An arginine on a β-strand of ApaG, the Co2+/Mg2+ efflux protein of Marinagarivorans algicola, stands out as a positive charge among the hydrophobic side chains of the site studied here. The binder was a nanobody, and both chains are numbered sequentially rather than by an antibody scheme. All structures were predicted, and every effect reported comes from a computed assessment of the interface rather than a measurement.

Target: MSDPTSAKDETTALSQAVTVSVQTRFLAEQSQPRANRFVYSYEITISNNSLVPVQLLHRHWLITEEADAPHPPSTQKVDGPGVIGQQPVIQPQQHYRYASGAVITTPIGTMTGHYDMQTLEGLSFKVSIPTFALIQAHKLH

Starting nanobody: QVQLVESGGGLVQVGGSLRLSCVVSGSIIDIFTMGWYRQAPGKRREMVADIISVDNTNYAGSVKGRFTISRDNAKKTSYLQMNNVKPEDTGVYYCRLPMIRDYWGQGTQVTVSS

This is the structural model for those sequences.
């Protein structure tokens, strides 16, 4: 039976050892700006730098759309099992890469969130997703 | 607005074949995962197949070797080819586009009869 203090140390170590990186792209051909439709892809790499297999169980997203008159700013939450219909087990020193997308109604937004993860022995921990922008490349100048 | 519309369902004899289609408005099919799910009467909706990339397809064990998922990006369509159908394949078939939000079609009925 694990000591609560020892389990907390393990979950903190796991949360720090599983890292997330994100690349985004504006999909001009799938977007319809005149109809307030801005489509972005994001490619996520989840790297398991720990010594044990970990499984992704749930995703938790917060999406913020910046105001673009006459459209007000908005925030929405998306929670659900897995990513792209998968709950991958990521082996030690391996990674899992997937691409997905978001449709927002203003030209600029941000995404942030976390994954709920679990070891095969049932120890649960969270992995933060770095905040990233949904923005067209020319607006970065 | 992303919308998914399934078609191609109907009555099919045991051992026969049927091809389901899912047309995606908004035309983002070639970059993202597409899936097919089914729900038999009294059962929970279950995954049948998905296609993550050109080289990465997955199938439920009960349909492996009989069903094939594919897509045609020019037509904005995902297909589920159902061969050698069995009575247990009866159900409503749904296509899924699992982006940040899950997009689902309305479903198409497949009924396998002897």
């Amino acid at each position: 039976m694990s000591d609560p203090t020892s389990a907390k140390d393990e979950t903190t170590a796991l949360s720090q050892a599983v890292t997330v990186s994100v690349q985004t792209r504006f999909l001009a051909e799938q977007s319809q700006p005149r109809a307030n439709r801005f489509v972005y892809s994001y490619e996520i790499t989840i790297s398991n730098n720990s010594l044990v297999p970990v499984q992704l169980l749930h995703r938790h997203w917060l999406i913020t759309e910046e105001a673009d008159a006459p459209h007000p700013p908005s925030t929405q939450k998306v929670d659900g099992p897995g990513v792209i219909g998968q709950q991958p087990v990521i082996q030690p020193q391996q990674h899992y890469r997937y691409a997905s997308g978001a449709v927002i109604t203003t030209p600029i937004g941000t995404m942030t969130g976390h994954y709920d993860m679990q070891t095969l022995e049932g120890l649960s921990f969270k992995v933060s997703i770095p905040t990233f922008a949904l923005i067209q490349a020319h607006k970065l100048h | 607005q992303v919308q998914l519309v399934e078609s191609g369902g109907g009555l099919v004899q045991v051992g026969g074949s049927l091809r389901l289609s899912c047309v995606v408005s908004g035309s983002i099919i070639d970059i993202f995962t597409m899936g097919w799910y089914r729900q038999a009467p009294g059962k929970r909706r279950e995954m049948v197949a998905d296609i993550i990339s050109v080289d990465n397809t997955n199938y439920a064990g009960s349909v492996k070797g009989r069903f094939t998922i594919s897509r045609d990006n020019a037509k904005k369509t995902s297909y589920l080819q159902m061969n050698n159908v069995k009575p247990e394949d009866t159900g409503v078939y749904y296509c899924r586009l699992p982006m940040i939000r899950d997009y689902w079609g309305q479903g198409t009925q497949v009924t396998v009869s002897s």

That arginine, the target's Arg59, began in a salt bridge with Asp102 of the binder's CDR3, while binder Ile100 lay in the hydrophobic patch nearby. CDR1 reached the target's Leu27 and Gln30, and CDR2 met its Ile84 and Gln86. Each mutant was made from the running best, initially this design, and compared with it.

The first mutant, V54F, P98E and I100P, was predicted to be neutral and was not kept. In CDR3, Glu98 added a salt bridge to the target's Arg59 and hydrogen bonds to the backbone of Ile84 and Gly85. Binder Pro100 held on to the target's Trp61, Ile63 and Ala102 but lost isoleucine's contacts with Val78, Gly101 and Met111, so gains and losses may have cancelled. Phe54 in CDR2, like the valine before it, made no lasting contact.

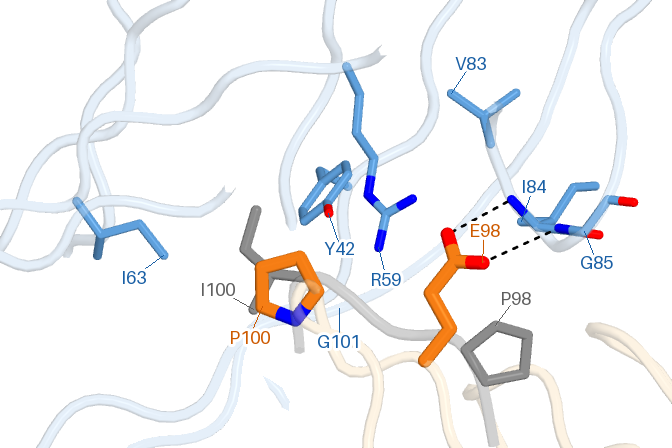
I100P and P98E near the target's Arg59, Ile63 and Ile84, with old side chains gray, new ones orange and target residues blue. The close-ups each come from a single predicted structure, whose polar contacts are dashed; the text follows the consensus of the predictions, so the two can differ.

F32N, I100Y and D102N together made a far poorer predicted binder. The mutant could not be placed reliably, so its contacts are unknown. It gave up the CDR1 phenylalanine that had covered the target's Leu27, Ser41, Ser100 and Gly101, the isoleucine in the hydrophobic patch and the charge facing Arg59. Any of these could have mattered.

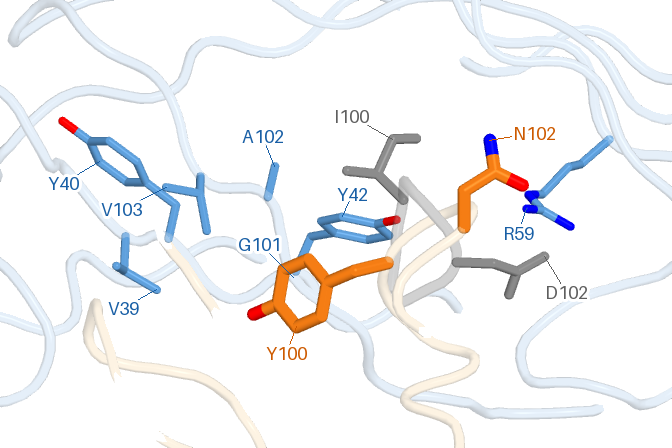
I100Y and D102N laid onto the earlier pose, near the target's Tyr42, Arg59 and Ala102.

The combination of I31V, I100P and Y103K scored far below the running best, with no dependable binding geometry. Binder Ile31 had rested against the target's Leu27, and binder Tyr103 had only grazed Val103. Proline at 100 had been tolerated in the first mutant, which suggests that the other mutations, or the absence of Glu98, made the difference.

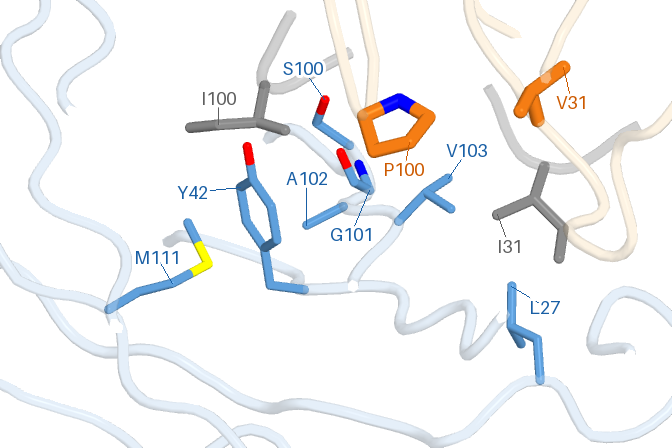
I100P and I31V laid onto the earlier pose, near the target's Leu27, Tyr42 and Ala102.

G26L, F32L and R101Y were predicted to be deleterious as a set. In CDR1, Leu26 traded glycine's backbone hydrogen bond to the target's Arg37 for contact with Gln30 and Val39. Binder Leu32 reached the target's Ala99 and Ser100 but no longer Leu27, Ser41 or Gly101. Tyr101 in CDR3 kept a hydrogen bond to the target's Gln76 and added Val78, but binder Asp102 lost its salt bridge, a plausible part of the cost.

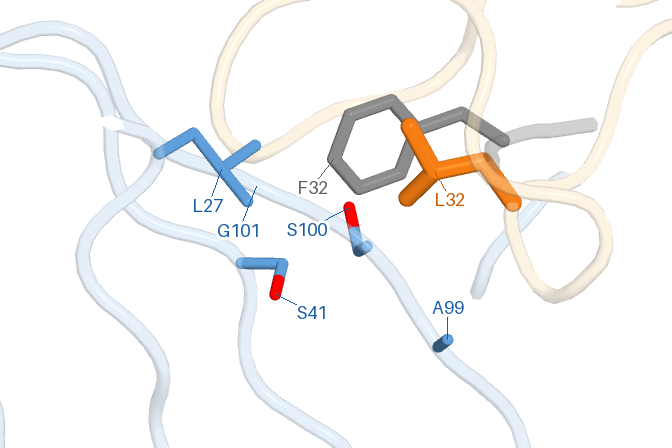
F32L with the target's Leu27, Ser41, Ala99, Ser100 and Gly101.

The mutant carrying G26Q, I28Y and R96S was strongly disfavored by the calculation. Binder Gly26 had bonded through its backbone to the target's Arg37, binder Ile28 had leaned on Gln30, and binder Arg96 had only brushed Gly85. Larger side chains may have disturbed CDR1, but without a trustworthy pose this could not be checked.

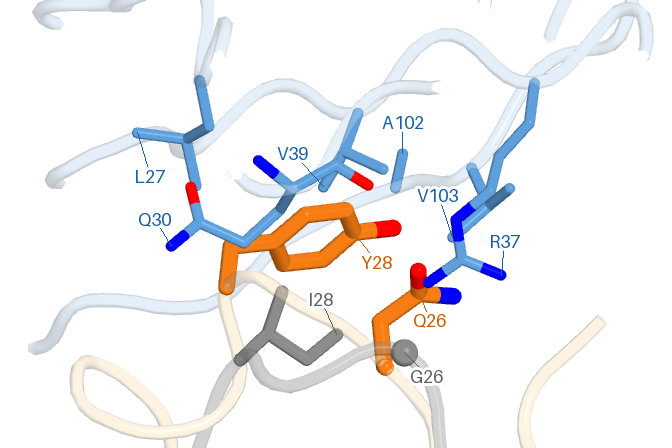
I28Y and G26Q laid onto the earlier pose, near the target's Gln30, Arg37 and Val39.

G26H, N58F and Y103N were predicted to be very damaging, and again the placement was uncertain. The binder's Asn58 and Tyr103 had been marginal to the interface, near the target's Gln86 and Val103 respectively. Every mutant so far that replaced binder Gly26 had fared worse, perhaps because the loop needs glycine's backbone freedom, though the mutation was never made alone.

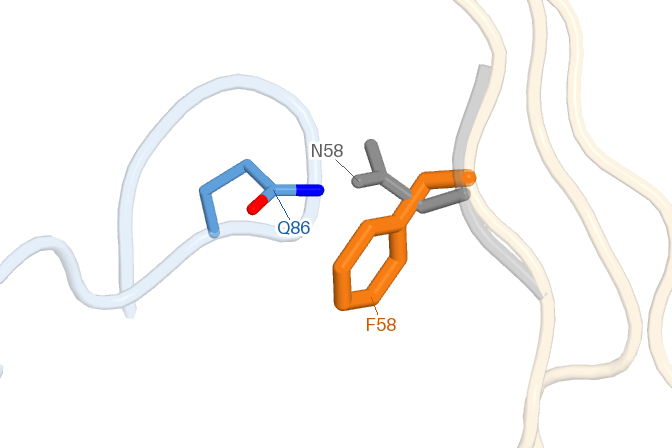
N58F laid onto the earlier pose, beside the target's Gln86.

With T33S, V54F and P98E, the nanobody was a better predicted binder, and it became the running best. The pose shifted. Binder Glu98 again paired with the target's Arg59 and bonded to the backbone of Ile84 and Gly85. Ser33 in CDR1 hydrogen-bonded to the Ile84 backbone, where threonine had hardly made contact. Binder Phe54 now lay across the target's Glu43, Arg97, Tyr98 and Ala99, and binder Ser53 engaged the same strand. This mutant differed from the first only in having Ser33 and retaining Ile100, so one or both apparently let the phenylalanine reach the sheet.

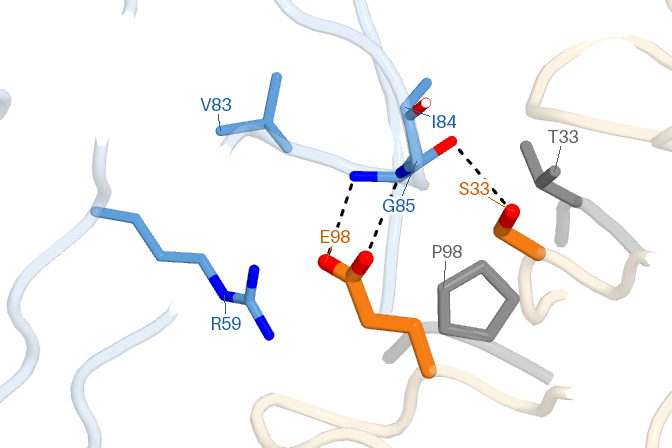
P98E and T33S with the target's Arg59, Val83, Ile84 and Gly85.

G26K, F32Y and F54I scored far below the new running best. Binder Ile54 lost the whole surface that phenylalanine had covered, and neighboring Ser53 let go of the target's Tyr98 and Ala99. A flat ring probably suits that stretch of sheet better than a shorter, branched side chain. Binder Tyr32 only skimmed the target's Gly101 and Val103, and position 26 had no stable contact before or after.

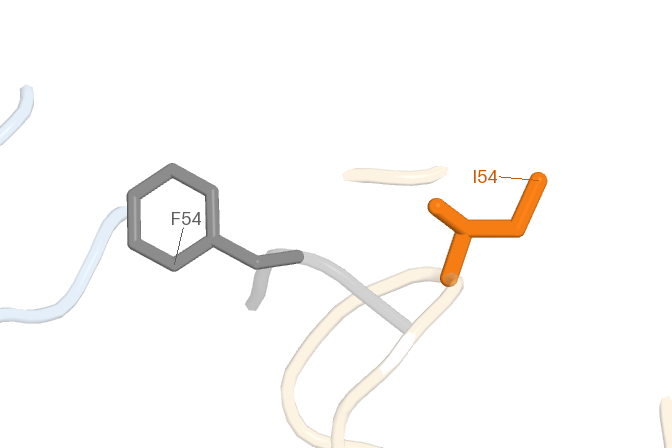
F54I, with the old binder laid onto the new pose and no target residue near enough to be drawn.

The calculation disfavored F32M, D50E and R96K. Binder Met32 touched the target's Ser100 and Gly101, Glu50 in CDR2 kept the hydrogen bond to Gln86, and binder Lys96 no longer sat close to the like charge of Arg59. These changes looked harmless, but binder Glu98 lost its salt bridge, and both it and Ser33 lost their bonds to the target's Ile84 backbone. The cost may therefore have been indirect.

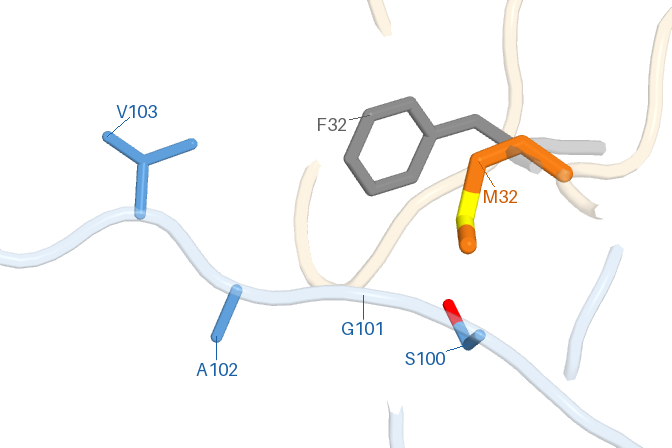
F32M with the target's Ser100, Gly101, Ala102 and Val103.

M34V, E98A and I100F were predicted to be beneficial and were carried forward into the running best. Binder Phe100 gained the target's Tyr42 and a backbone hydrogen bond with Gly101, keeping Ile63, Val78 and Ala102 while leaving Trp61 and Met111. Binder Met99 also settled against Gly101 and Ala102. This fit may have outweighed the polar bonds lost with binder Ala98, which touched only the target's Ile84. Position 34 stayed out of the interface.

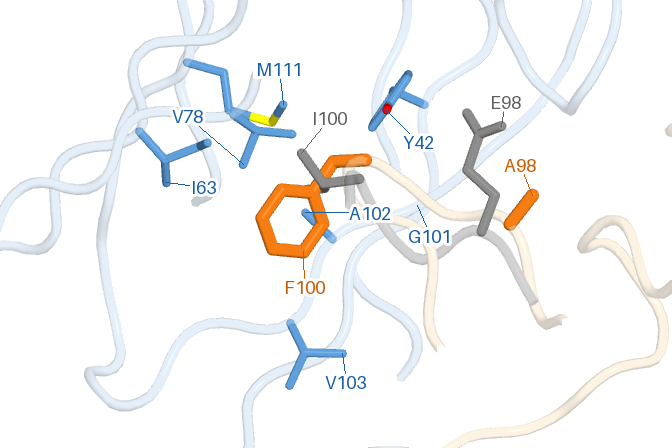
I100F and E98A, shown with the target's Tyr42, Ile63, Val78 and Ala102.

F32W, A98E and F100P gave a far better predicted binder, which took over as the running best. Binder Glu98 recovered its bonds to the target's Arg59 and Ile84 and added Val83 and hydrogen bonds to Ser100. Binder Pro100 covered only Ile63 and Ala102 of the patch, while keeping the backbone bond to Arg59. Trp32 lost phenylalanine's hold on the target's Ser100 and Gly101 and made no lasting contact of its own. Elsewhere in CDR1, Ile29 moved onto the target's Ser41 and Ser100, and Asp30 formed a salt bridge with Arg25. Tryptophan may have reshaped CDR1 and proline stiffened CDR3, but no mutation was isolated.

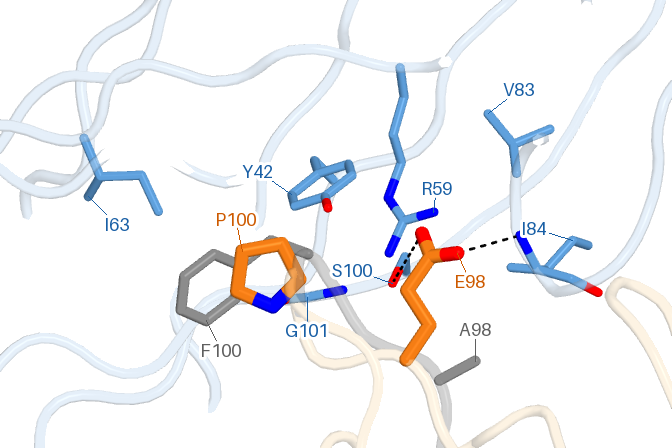
F100P and A98E with the target's Arg59, Ile63, Ile84 and Ser100.

The CDR1 mutations I28Y, I29T and D30K scored below the running best. Binder Thr29 lost isoleucine's seat on the target's Leu27, Ser41 and Ser100, and binder Lys30 could not pair with the positive Arg25. Binder Tyr28 gained the target's Val39 and Val103, and Trp32 moved onto Leu27, Ser41 and Ala99, but these contacts apparently did not compensate.

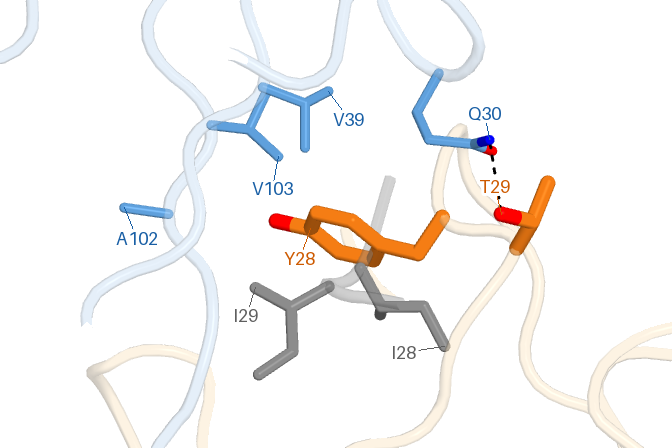
I29T and I28Y, with the old binder laid onto the new pose, near the target's Gln30, Val39 and Val103.

I28N, I29L and I52Y were predicted to be strongly deleterious. Binder Leu29 moved to the target's Gln30 and Val39, the backbones of binder Asn28 and Asp30 bonded to Gln30, and the Arg25 salt bridge disappeared. Since leucine is also hydrophobic, side-chain shape may matter at 29. Tyr52 in CDR2 kept isoleucine's contacts with the target's Ile84 and Gln86, although nearby Phe54 lost Tyr98.

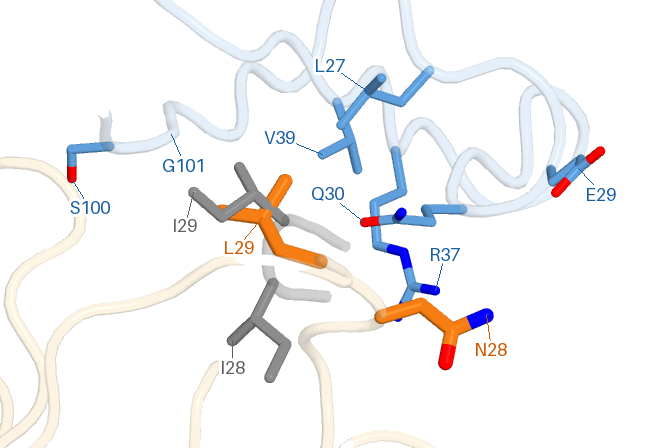
I29L and I28N with the target's Leu27, Gln30, Val39 and Ser100.

A much poorer predicted binder came from S27D, S33Y and S53Q. Binder Asp27 lost serine's hydrogen bond to the target's Arg37, despite its complementary charge. Binder Tyr33 touched the target's Ile84 and Gly85, and binder Gln53 bonded to the backbone of Arg97 and Ala99. However, binder Ile29 left the target's Leu27, Ser41 and Ser100, suggesting that the larger side chains had displaced CDR1.

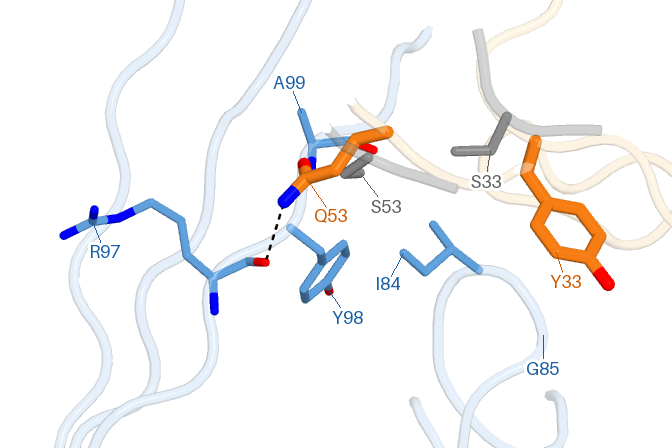
S53Q and S33Y with the target's Ile84, Gly85, Arg97, Tyr98 and Ala99.

F54P, E98A and P100I were heavily disfavored by the calculation. The pose shifted, binder Pro54 lost the sheet, and binder Ala98 kept only the target's Ile84. Binder Ile29 again left its seat. Ile100 in CDR3 filled much more of the patch than proline had, including the target's Tyr42, Trp61, Val78 and Met111, so fuller packing there was not enough. Ala98 had appeared in an improved mutant, which casts more suspicion on the loss of Phe54.

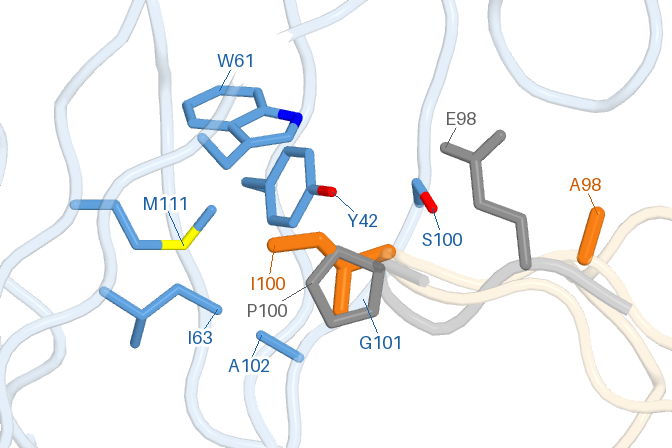
P100I and E98A, shown with the target's Tyr42, Trp61, Ile63 and Met111.

S27A, D50G and D102S were predicted to be highly damaging. Binder Ala27 lay against the target's Arg37 and Val39 without serine's hydrogen bond, binder Gly50 lost the bond to Gln86, and binder Ser102 lost the salt bridge to Arg59. Binder Glu98 also stopped packing against Arg59 and Val83. Removing polar anchors from all three CDRs probably explains the decline.

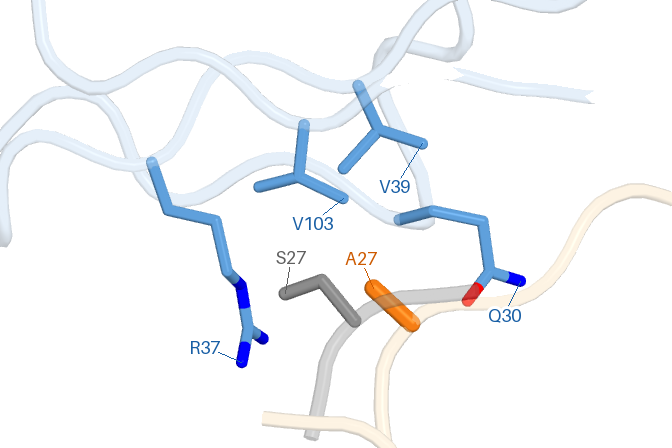
S27A with the target's Gln30, Arg37, Val39 and Val103.

The best design overall was the mutant made with F32W, A98E and F100P. It differed from the start by F32W, T33S, M34V, V54F, P98E and I100P, and was a far better predicted binder with a confidently modelled interface.

Best design: QVQLVESGGGLVQVGGSLRLSCVVSGSIIDIWSVGWYRQAPGKRREMVADIISFDNTNYAGSVKGRFTISRDNAKKTSYLQMNNVKPEDTGVYYCRLEMPRDYWGQGTQVTVSS

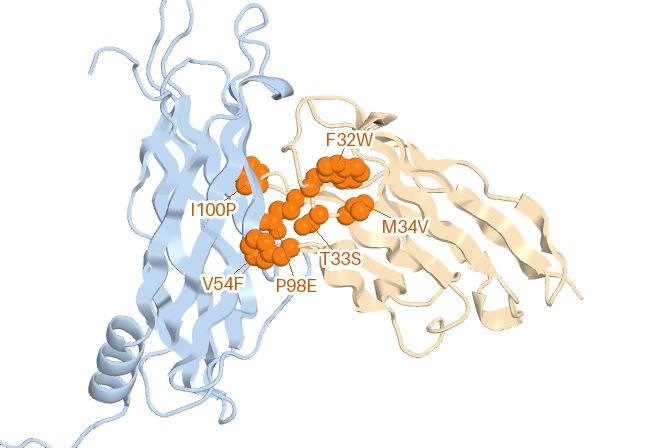
The whole final complex, with the target pale blue, the binder pale orange and side chains that differ from the start as orange spheres.

For this target, the predictions favor acidic side chains at binder positions 98 and 102 around Arg59, although alanine at 98 was accepted alongside Phe100. Binder position 100 should be nonpolar to meet the target's Ile63 and Ala102, with proline sufficient in the best design. In CDR2, they favor Phe54 across the target's Glu43, Arg97 and Tyr98, Ser53 against Ala99, Ile52 against Ile84 and Asp50 bonded to Gln86. In CDR1, they favor Ile29 on the target's Leu27, Ser41 and Ser100, Asp30 opposite Arg25, and small serines at 27 and 33, with Trp32 perhaps acting indirectly.

The predictions argue against replacing binder Gly26, giving up the ring at 54, removing the aspartates at 30, 50 or 102, or pulling Ile29 from its seat, even in exchange for new contacts. All these mutations were tested in groups, so the preference at any one position remains an inference.